The target is the exodeoxyribonuclease 7 small subunit from the Cyanobacteriota/Melainabacteria group.

Target sequence: MAKASEKPTFTEASNALEDTLNRLKSGNTPLEESLELFEQGVAHLKVCQSLLNGAKGKVEALVKTLGDDGQFVTEAFDEDA

Starting binder: DEKLENLMKELVDVVKEQVRRFLEEAPYGDPRQIKKMVKQAKKDTRKLMKIVESEEEPTEEEQEILEELEEILEELEEMEEELEEIERRRRS

Predicted structure:
């Protein structure tokens, strides 16, 4: 059985941010509630960014492990991301 | 990545809309309540700026977003000062 809410995936976090933004854009939210929704959106954005940074760090560690036999090759040097 | 950048841009648009609403509602609303909302908006804008700044290599779009957020923060600070001035005049 799926435990999707126990730990958010990037897709879940980004969808939550998008839903928050759609509610804010609908325009019927009181100003104070709009500020609370914006704060939630910022928190969702932070989760999204943290998940991307975590995945990026895991890839770099794996590449360093594979290239530790005397060659420092990162697959990302040509990608400019 | 591309989706995240679009969501960041949408958050900036929301903040711009919130500032517009502050300007429209301030003359007709409770200055004390509006000031609380401005303070909260400043706090959230700073949080968003920190998230954008924490990326290792900001893109051109992210640099534009940071500039817009700095302008928004300055507008909010000016509005807060005006509301504080109004409160001081009414109490003196």

Nothing here rests on measurement: every structure and every effect on binding is a computed prediction.

Q: How does putting methionine in place of the binder's Val14, isoleucine in place of Arg21 and glutamate in place of Ile51 change predicted affinity?

A: It probably lowers it, and the starting design remains the current lead. Originally, Val14 touches target Leu24, Arg21 hydrogen-bonds to target Ser34 and the Thr29 backbone, and Ile51 rests against target Leu45, Lys46 and Gln49. Isoleucine cannot make arginine's bonds, and glutamate brings charge beside a leucine. Either might hurt, but this candidate cannot be placed reliably on the target.

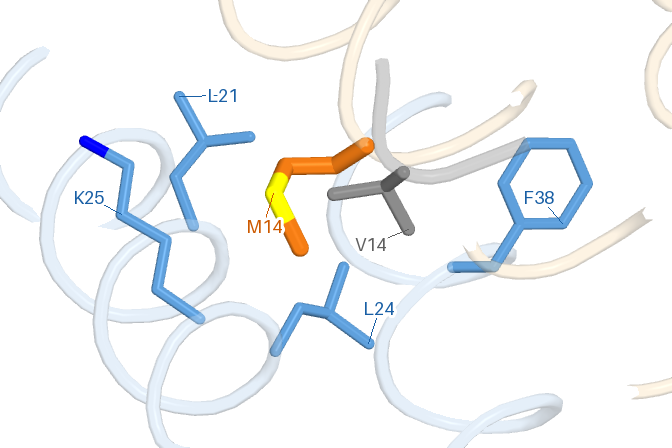
Methionine in place of Val14 near target Leu21, Leu24, Lys25 and Phe38, with the old side chain gray, the new one orange and target residues blue. These views use one predicted model apiece and draw its polar contacts as dashes; the description keeps to bonds found in a majority of the models.

Q: In the model, do threonine in place of the binder's Glu10 and phenylalanine in place of Leu11 tighten or loosen the complex?

A: They loosen the modelled complex, leaving its geometry uncertain. Threonine cannot keep Glu10's salt bridge to target Lys25. Leu11 nestles among target Leu17, Leu21, Phe38, Gly41 and Leu45, where a rigid ring may fit poorly.

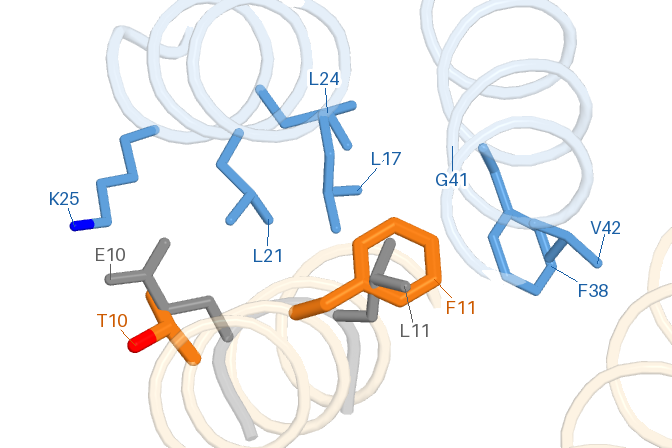
Threonine in place of Glu10 and phenylalanine in place of Leu11, with target Leu17, Leu21, Lys25 and Phe38.

Q: Does histidine in place of the binder's Lys47 undermine what the current lead does well?

A: Yes, it undermines predicted binding, and no dependable arrangement emerges. Lys47, on the second helix, only grazes target Glu39 and Val42, so its contacts do not explain the loss.

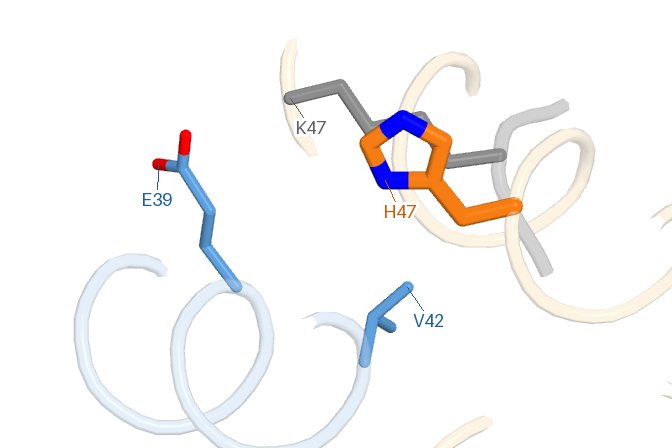
Histidine in place of Lys47, laid onto the earlier design's pose beside target Glu39 and Val42.

Q: True or false: with arginine in place of its Gln33 and threonine in place of Glu62, the binder is predicted to bind less well than the current lead.

A: False; it is predicted to bind better, and both mutations carry forward. Gln33 hardly reaches target Glu32, whereas the longer, positively charged arginine forms a salt bridge with it. That is the likelier source of the gain, since position 62, on the third helix, has no lasting target contact before or after.

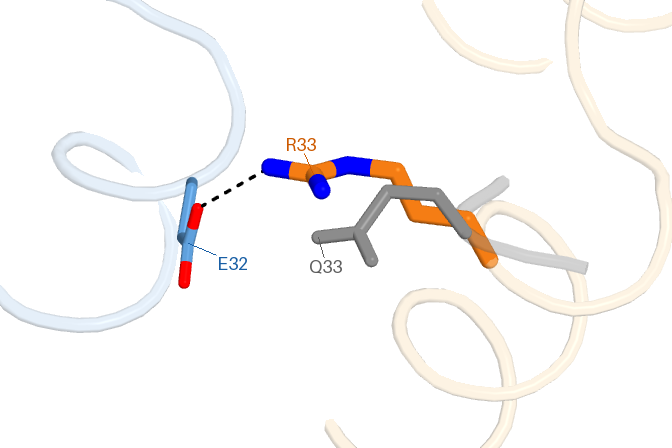
Arginine in place of Gln33, with target Glu32.

Q: How do tyrosine in place of the binder's Lys3 and serine in place of Glu55 change predicted affinity?

A: They probably lower it sharply. In the current lead, Lys3 hydrogen-bonds to target Ser14 and pairs with target Glu18, while Glu55, in a loop, hydrogen-bonds to target Gln49. Tyrosine lacks the charge and serine may lack the reach, though the resulting complex is too uncertain to confirm either explanation.

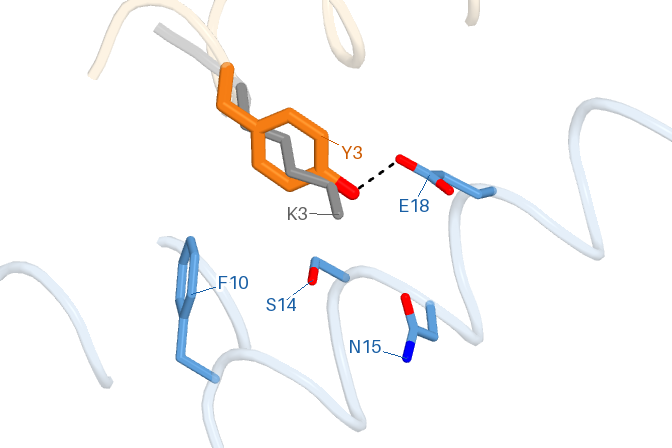
Tyrosine in place of Lys3, with target Phe10, Ser14, Asn15 and Glu18.

Q: Do alanine in place of the binder's Val14 and aspartate in place of Glu25 tighten or loosen the modelled complex?

A: They are predicted to loosen it, with no clear docking position. Val14 meets target Leu24 and Phe38, and alanine would cover less of that hydrophobic surface. Glu25 only brushes target Leu31, so its contacts say little about the shorter aspartate.

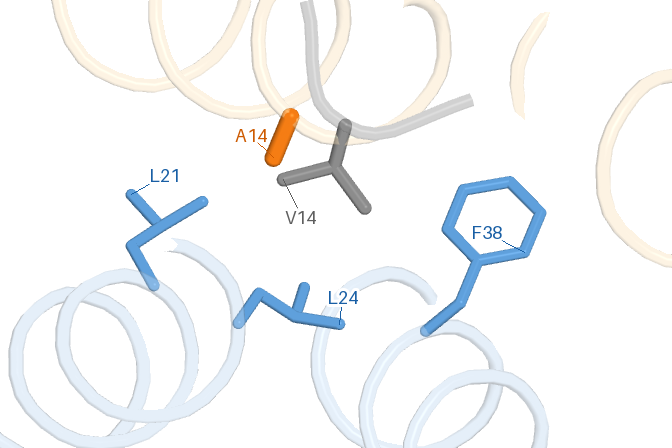
Alanine in place of Val14, with target Leu21, Leu24 and Phe38.

Q: Do tryptophan in place of the binder's Phe22 and glutamine in place of Arg33 undermine the current lead's modelled grip?

A: Yes, predicted binding suffers badly, and the binder's placement becomes doubtful. Restoring glutamine removes the charge that pairs with target Glu32, while tryptophan enlarges a ring lying against neighbouring target Leu31. Both disturb the same end of the interface, and their effects cannot be separated.

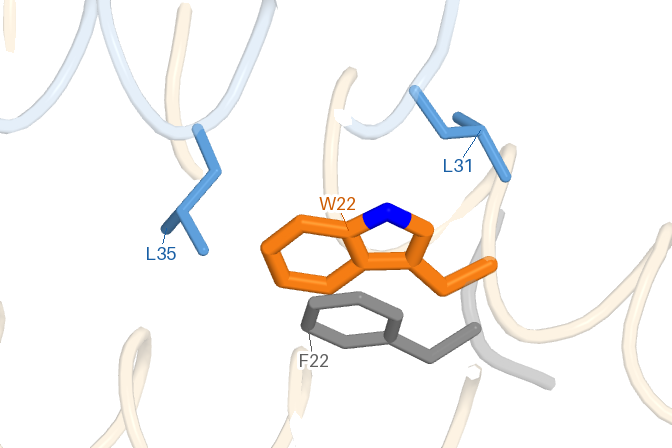
Tryptophan in place of Phe22, with target Leu31 and Leu35.

Q: True or false: with isoleucine in place of its Glu10, glutamine in place of Glu25 and serine in place of Ile51, the binder loses predicted affinity.

A: True, it is expected to bind far less well, and no trustworthy complex appears. Isoleucine forfeits the salt bridge to target Lys25, and small, polar serine is unlikely to match Ile51's packing against target Leu45, Lys46 and Gln49. Glu25 has little contact to lose.

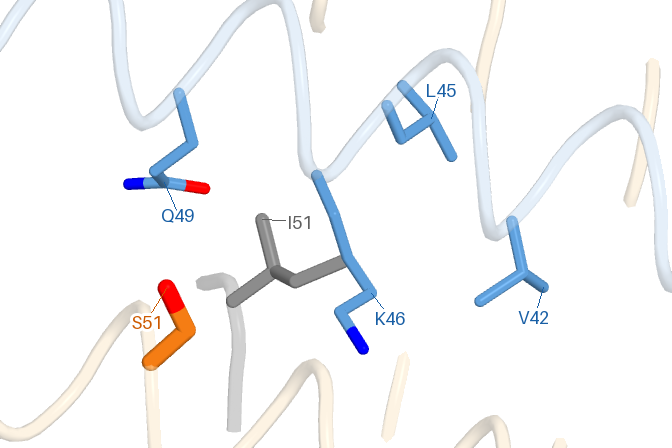
Serine in place of Ile51, with target Val42, Leu45, Lys46 and Gln49.

Q: How do methionine in place of the binder's Leu11 and aspartate in place of Glu25 change predicted affinity?

A: They probably lower it greatly, and the geometry is unresolved. Methionine, like phenylalanine earlier, is hydrophobic, so the site around target Leu21, Phe38 and Leu45 may favor leucine's particular shape. But neither is tested alone, and aspartate at 25, a poorer helix former than glutamate, also appears in an earlier weakened candidate.

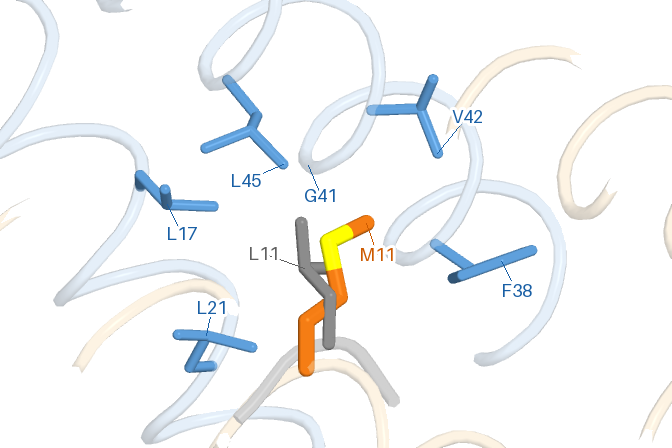
Methionine in place of Leu11, with target Leu17, Leu21, Phe38, Gly41, Val42 and Leu45.

Q: In the model, do isoleucine in place of the binder's Leu4 and tryptophan in place of Phe22 tighten or loosen the complex?

A: They loosen the modelled complex. Isoleucine keeps Leu4's contacts with target Leu45, Gln49 and Leu52 and adds Cys48; tryptophan extends from target Leu31 to Ser34 and Leu35. Other contacts shift: the binder's Leu11 gains target Val42 but loses Leu17 and Gly41, and its Glu10 leaves target Leu21. The added contacts may come at the expense of the central fit.

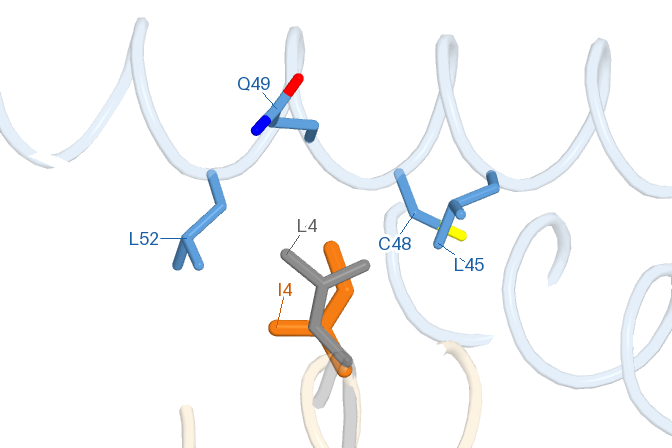
Isoleucine in place of Leu4, with target Leu45, Cys48, Gln49 and Leu52.

Q: Do methionine in place of the binder's Leu4, leucine in place of Gln18 and serine in place of Asp44 undermine the current lead's modelled grip?

A: No, they are predicted to build on it, and all three are kept. Flexible methionine retains Leu4's partners and also reaches target Phe10 and Cys48. Leu18 trades glutamine's hydrogen bonds with target Ser34 for packing against Ser34, Leu35 and Phe38, a largely hydrophobic patch. Ser44 still touches target Phe38 but removes a negative charge beside target Glu39. Each could help, and none can take sole credit.

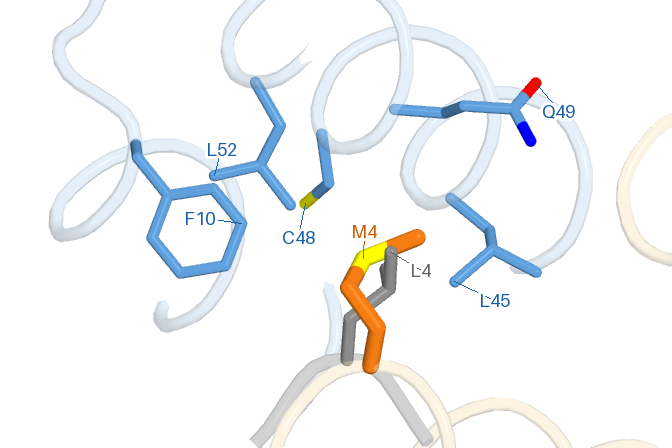
Methionine in place of Leu4, with target Phe10, Leu45, Cys48, Gln49 and Leu52.

Q: True or false: with tryptophan in place of its Leu7, the binder is predicted to bind less well than the current lead.

A: False; predicted binding improves, and this candidate becomes the current lead. Leu7 touches only target Leu17. Tryptophan spreads across target Phe10, Ser14, Leu17, Glu18, Leu45 and Cys48 and hydrogen-bonds to Glu18, apparently filling room that leucine leaves empty. This lone mutation outweighs losses nearby: the binder's Lys3 gives up its salt bridge to target Glu18, Met8 leaves target Leu45, and Leu11 leaves target Leu17.

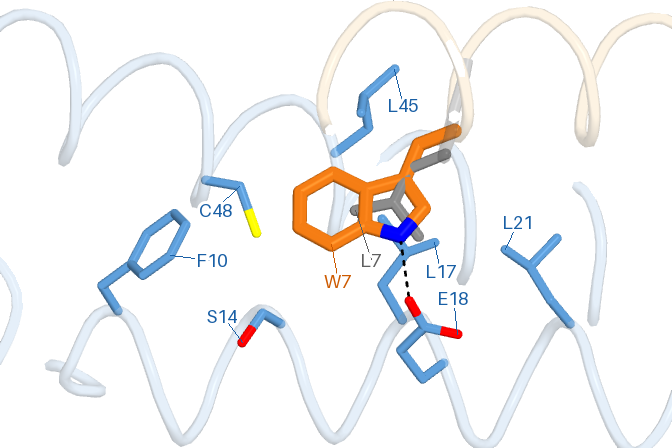
Tryptophan in place of Leu7, with target Phe10, Ser14, Leu17, Glu18, Leu21, Leu45 and Cys48.

Q: How does tyrosine in place of both the binder's Arg21 and its Ser54 change predicted affinity?

A: It probably lowers it. Tyr21 still lies against target Leu31 but lacks arginine's hydrogen bonds to Ser34 and the Thr29 backbone. Tyr54 merely skims target Gln49, to which serine hydrogen-bonds, and the binder's Glu25 slips off target Leu31. The rings seem to offer too little in exchange for those polar links.

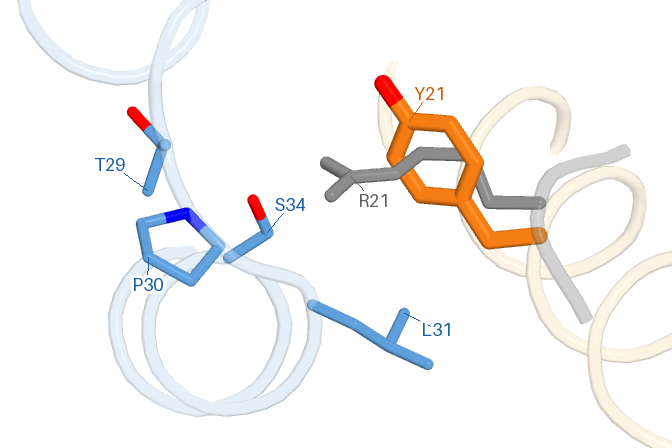
Tyrosine in place of Arg21, with target Thr29, Pro30, Leu31 and Ser34.

Q: Do tryptophan in place of the binder's Asp1 and methionine in place of Glu10 tighten or loosen the modelled complex?

A: They are predicted to loosen it. Trp1 reaches target Leu52, where aspartate has no stable contact. Met10 still touches target Leu21 but cannot pair with Lys25. Threonine, isoleucine and methionine at position 10 all accompany losses, which suggests the charge matters, although each comes with other mutations.

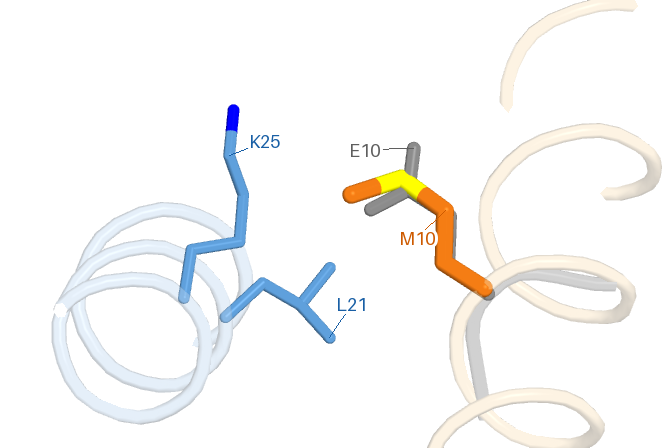
Methionine in place of Glu10, with target Leu21 and Lys25.

Q: Do leucine in place of the binder's Arg21, histidine in place of Met37 and tryptophan in place of Glu57 undermine the current lead's modelled grip?

A: Yes, predicted binding falls steeply, with no convincing fit. Leucine cannot supply Arg21's hydrogen bonds, echoing isoleucine and tyrosine there. Histidine is more polar and less pliable than Met37, which lies along target Leu31, Glu32 and Leu35. Glu57 scarcely meets target Lys56, so the first two mutations are the likelier causes.

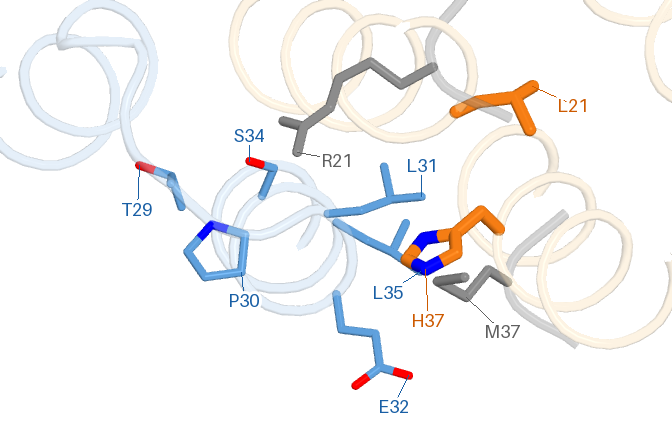
Leucine in place of Arg21 and histidine in place of Met37, laid onto the earlier design's pose beside target Thr29 through Leu35.

Q: True or false: with methionine in place of its Lys3 and isoleucine in place of Glu87, the binder loses predicted affinity.

A: False; it is expected to bind better, and both mutations stay. Since Trp7 arrived, Lys3 has had no steady partner, whereas methionine settles against target Phe10. Unlike the earlier tyrosine, it sacrifices no salt bridge. Position 87 makes no persistent target contact either way, so Met3 plausibly explains the gain.

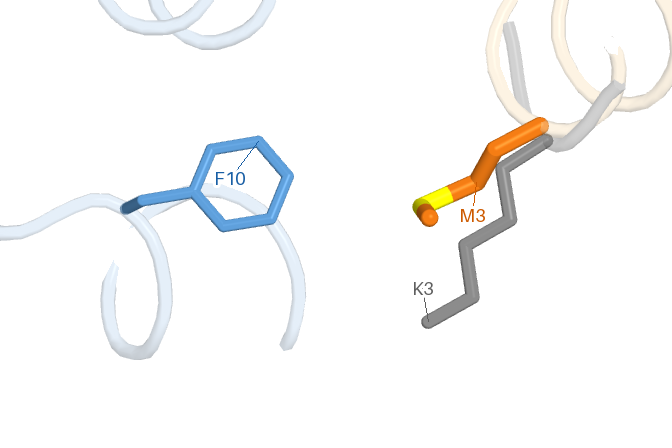
Methionine in place of Lys3, with target Phe10.

Q: How do proline in place of the binder's Glu56 and glutamine in place of Pro58 change predicted affinity?

A: They probably leave it about unchanged, and neither is adopted. Pro56 exchanges a salt bridge with target Lys56 for contact with target Asn53, while position 58 stays clear of the target. The binder's Trp7 also loses its packing against target Glu18. The loop's salt bridge appears replaceable.

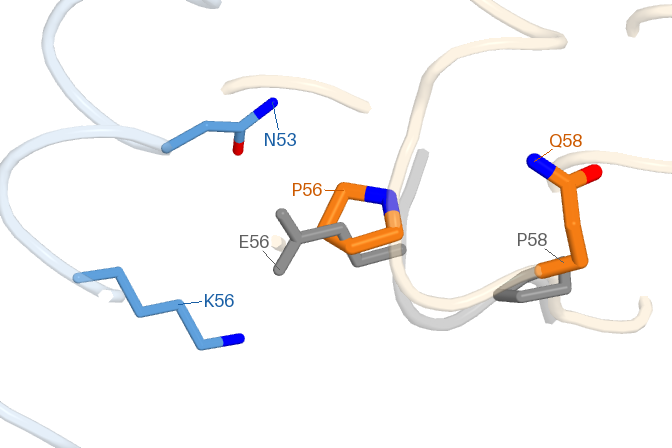
Proline in place of Glu56 and glutamine in place of Pro58, with target Asn53 and Lys56.

The best design carries Met3, Met4, Trp7, Leu18, Arg33, Ser44, Thr62 and Ile87. Its modelled interface is confident, and it is predicted to bind far better than the starting design.

Final binder: DEMMENWMKELVDVVKELVRRFLEEAPYGDPRRIKKMVKQAKKSTRKLMKIVESEEEPTEETQEILEELEEILEELEEMEEELEEIIRRRRS

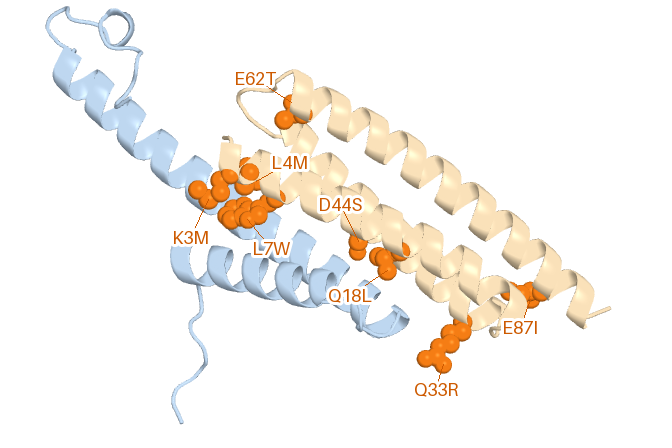
The whole final complex, with the target pale blue, the binder pale orange and side chains that differ from the start as orange spheres.

The predictions favor a hydrophobic face along the binder's first helix: methionines at 3 and 4 near target Phe10 and Leu52 respectively, tryptophan at 7 spanning target Leu17 and Leu45, and Leu11, Val14 and Leu18 around target Phe38. On the second helix, they favor keeping Met37 and Ile51 against target Leu35 and Leu45 respectively. Around this core they favor matched polar partners: binder Glu10 for target Lys25, Arg21 for target Ser34 and the Thr29 backbone, Arg33 for target Glu32, and uncharged Ser44 near target Glu39.

They argue against reshaping the binder's Leu11 or Val14, enlarging Phe22, making position 51 polar, replacing Lys47 with histidine, or trading Glu10 and Arg21 for uncharged side chains. Most of these lessons come from combined mutations; the clearest isolated gain in predicted binding is tryptophan at position 7.